# Designing a minibinder for a bacterial metal-dependent hydrolase

Target, a bacterial metal-dependent hydrolase: MKPRPVDYLGGYPETVREQAHDLHRAGRLLPMLQKRYAESHDVTDNARLYAYVQDMKRSHMKSSPPLGKVRYCEKISTVHKALGLHSFVVRVQGKKLKRKNELRVGSVFKSLPADFLYMIVAHELAHLRHKDHDKAFYRLCKHIDPQYHRHELDLRLWLWAERTPADQIA

Starting binder: MEKRYRIGVIYQTPRGYFYAWNTAYQDGEQLTAEEIRELLELALEDAQEEAGEPPLEVEPSVNDPEVRELARRILREILQ

Here is the predicted structure of the unmutated complex.
Amino acid sequence: MKPRPVDYLGGYPETVREQAHDLHRAGRLLPMLQKRYAESHDVTDNARLYAYVQDMKRSHMKSSPPLGKVRYCEKISTVHKALGLHSFVVRVQGKKLKRKNELRVGSVFKSLPADFLYMIVAHELAHLRHKDHDKAFYRLCKHIDPQYHRHELDLRLWLWAERTPADQIA
Amino acid sequence: MEKRYRIGVIYQTPRGYFYAWNTAYQDGEQLTAEEIRELLELALEDAQEEAGEPPLEVEPSVNDPEVRELARRILREILQ
């Protein structure tokens, strides 16, 4: 069974969607984004990702639950579900309870611009304190990444442009 | 309206129970069977890694009743 198509631009105004379609059809969207986001990164394996996330967590979150694992994941590459995934493992042995927070980042971020990696890590770090995507969640996202909403939109545009051939849009 | 799903497993071994789950967000539509399978497989990996031994029993742990029965069927398929 094939998964349903990802709606990268879901939830954005029609004017944004129309502009994106026009730019992509003209072959200009991805080149514009690539010019805006020219900086790459070298966070290319799980050990480097762990250090990257822990540095951000230490810098921006005074008191937060510890992280057990941080790793890239090939299975979570779709935008609307989880380009990152917050996982929990709870061990119950006798009356002892051990909880580990674990983060997964889509492996697509290995090859994406540095600003997009920063944004998705900010997103997942905010979930350490806020389970739902409410005002407090986004306030923390913006505290960590001041351009959070721009980065999220541009990431969605980038992924859409890469995965939707220009000759297949109406 | 965005909906938060918690989908995972309860992994029982002779040494105890291991609960592992993933949190996923979906706007307007229910998770597909393939999405549920991916979340269950990741949770099973986490539980097995933490337990370090084969399970006596594995059951789904799903907060949302709308997907609970489908998750049970998919988990049974994964464990076959």

All structures here are computer predictions, and each outcome is calculated from the modelled interface rather than measured.

## The charged contacts

What follows from changing E to Q at position 49 of the starting binder, our initial reference? This helix glutamate forms salt bridges with target K69 and R71.

Prediction: The edit is predicted to impair binding severely, and no reliable complex emerges. Glutamine is similar in size but neutral, which suggests that the charge matters.

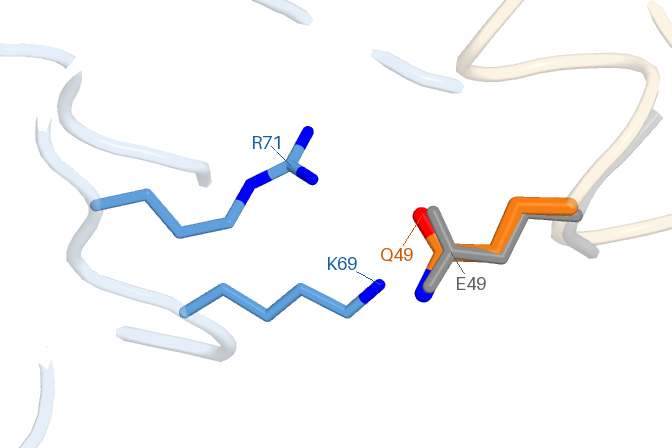
E to Q at position 49, with the old side chain gray, the new one orange and target K69 and R71 blue. Each close-up shows one of several predicted models, with close polar atoms joined by dashes; a bond that most other predictions lack is treated as absent in the text.

What if R becomes E at position 4 and E becomes K at position 41? Binder R4 lies against target K131 and pairs with D132, while binder E41 pairs with target K75.

Prediction: Together they are expected to impair binding greatly, leaving the binder's placement uncertain. Either charge reversal could turn attraction into repulsion.

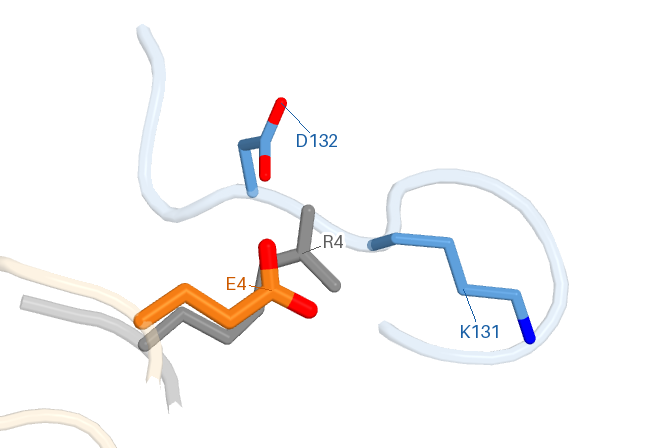
R to E at position 4, beside target K131 and D132.

## The paired strand and the helix

How does Y to E at position 19 fare? Y19, on the binder strand that pairs with the target, makes a backbone hydrogen bond to target V90 and rests against V92.

Prediction: This edit is predicted to improve binding, and the design becomes the reference. E19 only grazes target V90, so the contacts do not explain the gain.

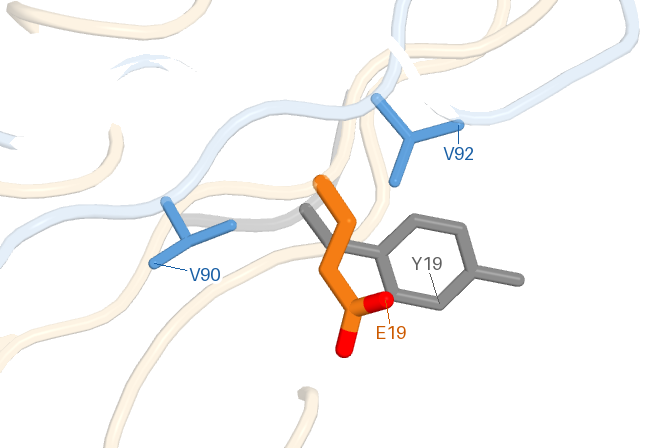
Y to E at position 19, beside target V90 and V92.

What about W to M at position 21, where the tryptophan leans on target V90?

Prediction: Modelled binding is about the same, so the reference keeps W21. Methionine contacts target F88 and bonds to its backbone, and binder R6 also reaches F88, perhaps offsetting the lost V90 contact.

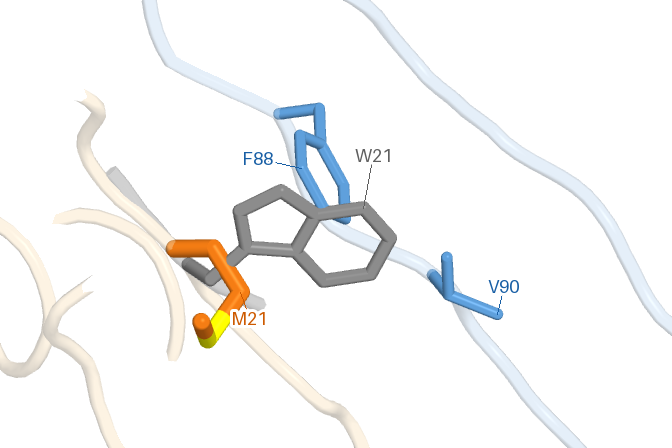
W to M at position 21, with target F88 and V90.

What does E to S at position 49 do? In the reference, E49 still pairs with target K69 and R71.

Prediction: Serine is predicted to impair binding. It hardly reaches target K69 and forms neither salt bridge. As with glutamine, the missing negative charge is the likely cause.

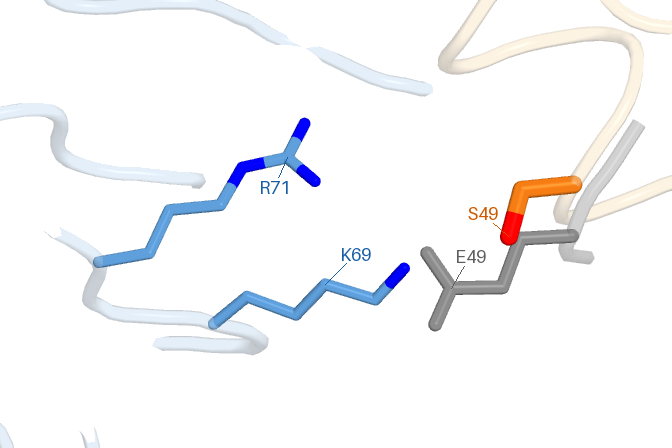
E to S at position 49, with target K69 and R71.

What comes of combining A to S at position 20 with T to Y at position 23? Binder A20 only brushes target V89, and binder T23 skims target L85, H86 and F88.

Prediction: Computed binding improves, and both edits enter the reference. S20 settles against target V89, and Y23 against target F88 and K131. Binder T32, E35 and E38 gain contacts too. Fuller packing may be responsible, though neither edit can be credited alone.

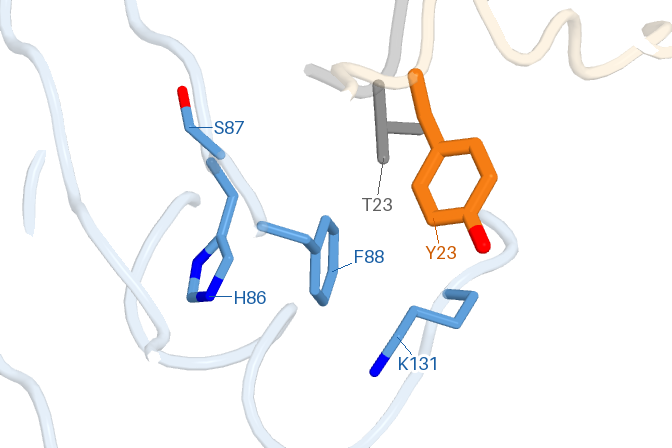
T to Y at position 23, near target H86, S87, F88 and K131.

How does the design respond to W to L at position 21? W21 now shares a backbone hydrogen bond with target F88 and covers both F88 and V90.

Prediction: Leucine is expected to impair binding. It loses that bond and sits only loosely by target S87, F88 and V89. Its branched shape may fit less readily than flexible methionine, although methionine appears on a different reference.

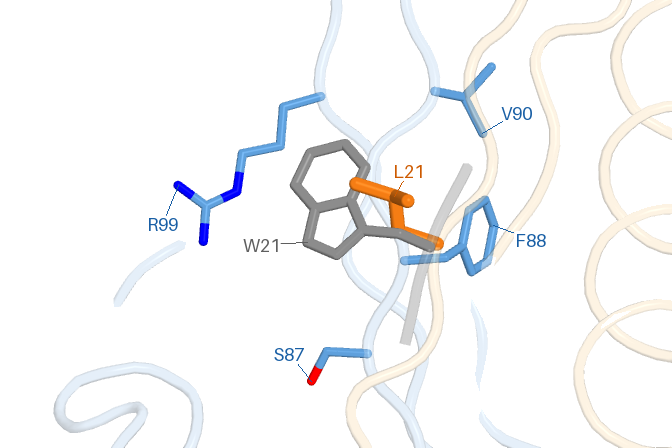
W to L at position 21, near target S87, F88, V90 and R99.

What happens with Y to T at position 25 plus D to S at position 46? Binder Y25 lies against target H127 and H133 and bonds to the K131 backbone. Binder D46 forms salt bridges with target R71 and R104, touches V89 and sits near the like-charged E102.

Prediction: The pair is predicted to impair binding. T25 makes only glancing contact with target H80 and H133, while S46 hydrogen-bonds to target E102 and R104. The cost could come from the lost ring, the lost charge or both.

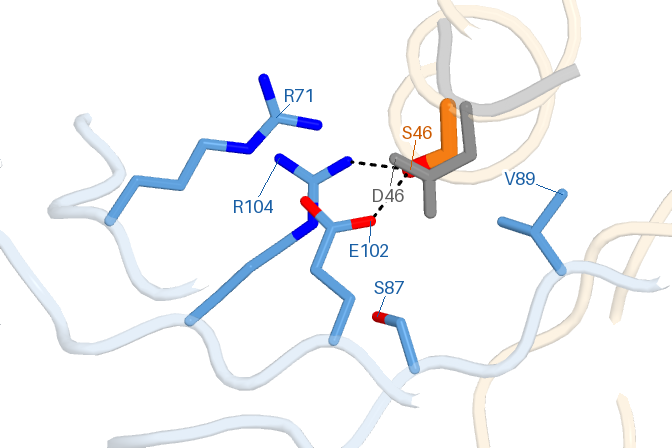
D to S at position 46, among target R71, S87, V89, E102 and R104.

## The strand's aromatic side chains

What is the effect of F to L at position 18, where the ring rests on target R91?

Prediction: Predicted binding is essentially unchanged, and the reference stays. Leucine also rests on target R91, suggesting that this contact needs no ring.

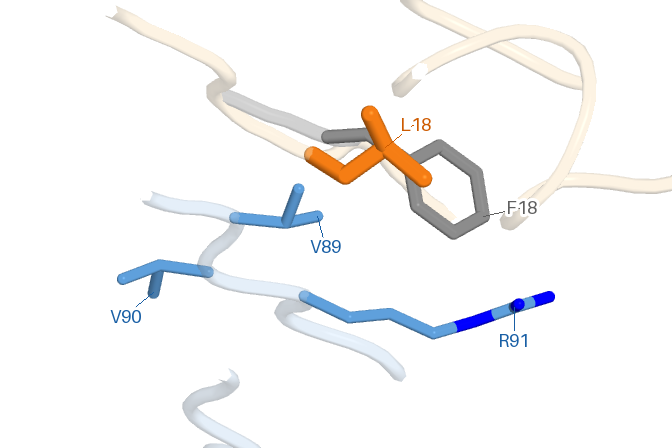
F to L at position 18, beside target V89, V90 and R91.

What if Y becomes Q at position 23 and T becomes A at position 32? Binder Y23 contacts target F88 and K131, and T32, in a binder loop, contacts target R4.

Prediction: These edits are predicted to impair binding sharply, with no dependable bound arrangement. Both remove side chains that provide packing, but their shares of the loss cannot be separated.

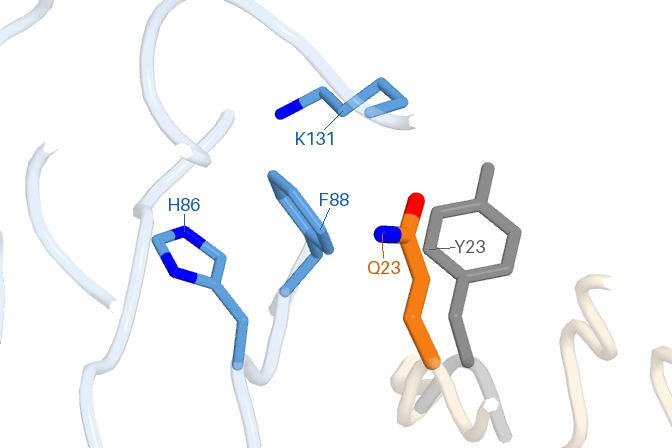
Y to Q at position 23, with target H86, F88 and K131.

How does Y to H at position 25 compare with the reference? The tyrosine spans target H127 and H133 and hydrogen-bonds to the K131 backbone.

Prediction: Modelled binding is greatly impaired. Histidine keeps the contacts with target K131 and H133 but loses H127, as threonine does. Tyrosine's reach may therefore matter, though the contacts do not explain why this drop is the larger one.

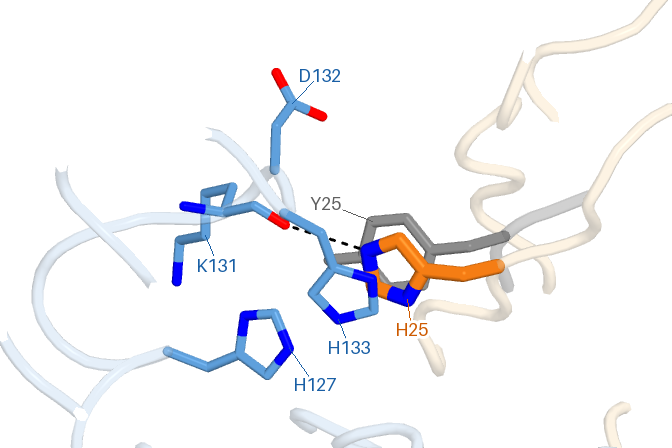
Y to H at position 25, near target H127, K131, D132 and H133.

What does W to I at position 21 bring? The tryptophan lies across target F88 and V90, its backbone bonded to F88.

Prediction: Isoleucine is predicted to impair binding. It holds on to target F88 but not V90, and binder S20 and E35 lose contacts. Methionine gives up V90 without a penalty, so branching or the changed reference may be the better explanation.

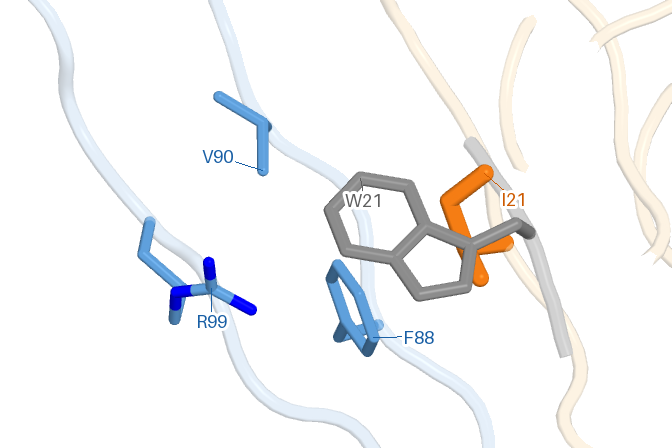
W to I at position 21, beside target F88, V90 and R99.

## Around target residues 89 to 92

What about Y to I at position 17? Binder Y17 meets target V92 through both its side chain and a backbone hydrogen bond.

Prediction: Computed binding holds steady, and the reference keeps Y17. Isoleucine retains only the backbone bond, so side-chain packing here seems to add little.

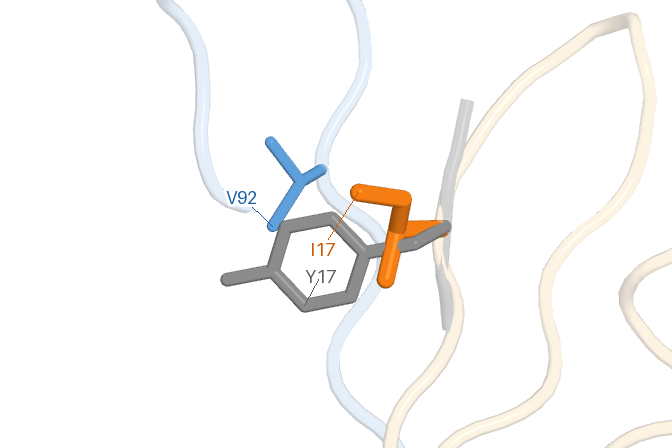
Y to I at position 17, next to target V92.

How does F to V at position 18 turn out? The phenylalanine sits against target R91.

Prediction: Valine is predicted to improve binding and joins the reference. It keeps the R91 contact, and binder R15 now reaches target Q93. Binder E50 gains a backbone hydrogen bond to target R91, but that also occurs with leucine. Valine's preference for β-strands may be the difference.

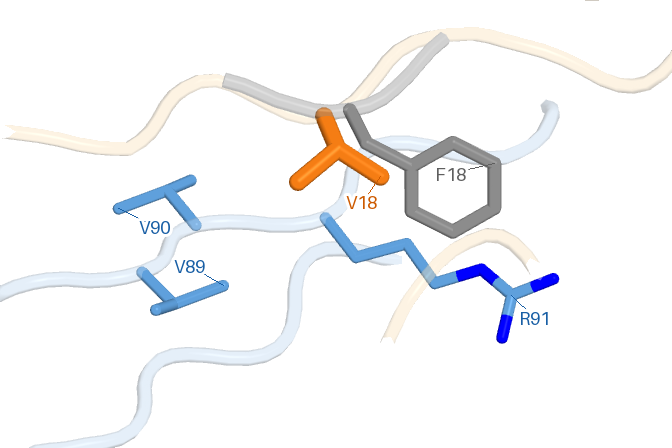
F to V at position 18, with target V89, V90 and R91.

What results from E to V at position 19 together with D to H at position 46? Binder E19 now has a backbone bond to target V90, and binder D46 pairs with target R71 and R104.

Prediction: The combination is expected to impair binding heavily. V19 keeps the backbone bond, whereas H46 loses the salt bridges and merely skirts target S87, V89, E102 and R104. The lost charge is a plausible cause, but no design isolates it.

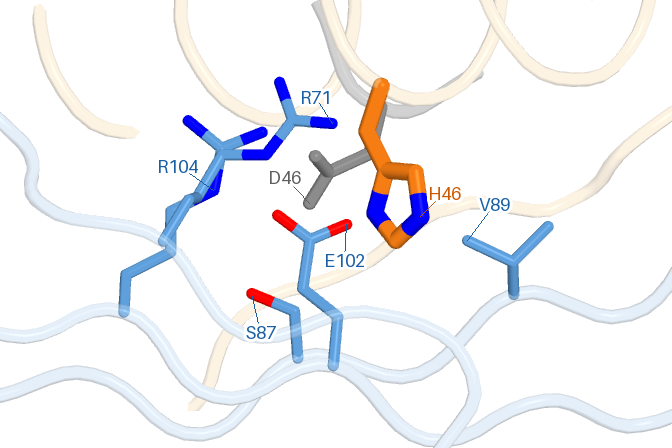
D to H at position 46, among target R71, S87, V89, E102 and R104.

## The whole interface

The best design carries Y to E at position 19, A to S at position 20, T to Y at position 23 and F to V at position 18. It is predicted to bind far better than the start.

Its sequence: MEKRYRIGVIYQTPRGYVESWNYAYQDGEQLTAEEIRELLELALEDAQEEAGEPPLEVEPSVNDPEVRELARRILREILQ

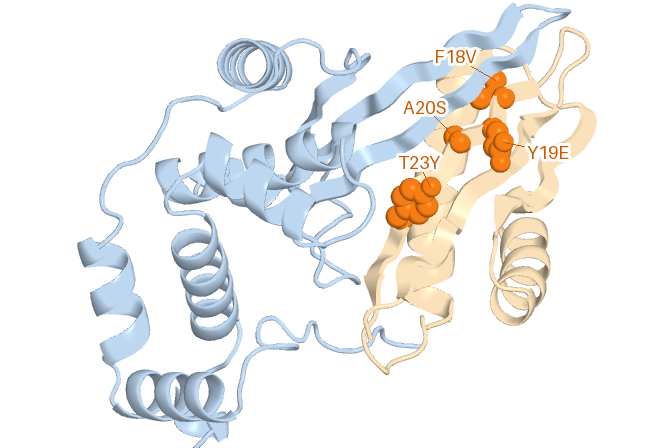
The final complex, with the target pale blue, the binder pale orange and side chains that differ from the start as orange spheres.

The predictions favor a binder strand whose backbone at positions 17, 19 and 21 pairs with target V92, V90 and F88. Along it, they prefer valine at 18, glutamate at 19, tryptophan at 21 and, as a pair, serine at 20 with tyrosine at 23. Position 25 calls for a tyrosine reaching target H127 and H133, while 17 accepts tyrosine or isoleucine.

On the binder helix, they favor a negative charge at 49, facing target K69 and R71, and probably at 46, facing target R71 and R104. They argue against neutral side chains at 49, leucine or isoleucine at 21, histidine at 25, and reversing the charges at 4 and 41 together.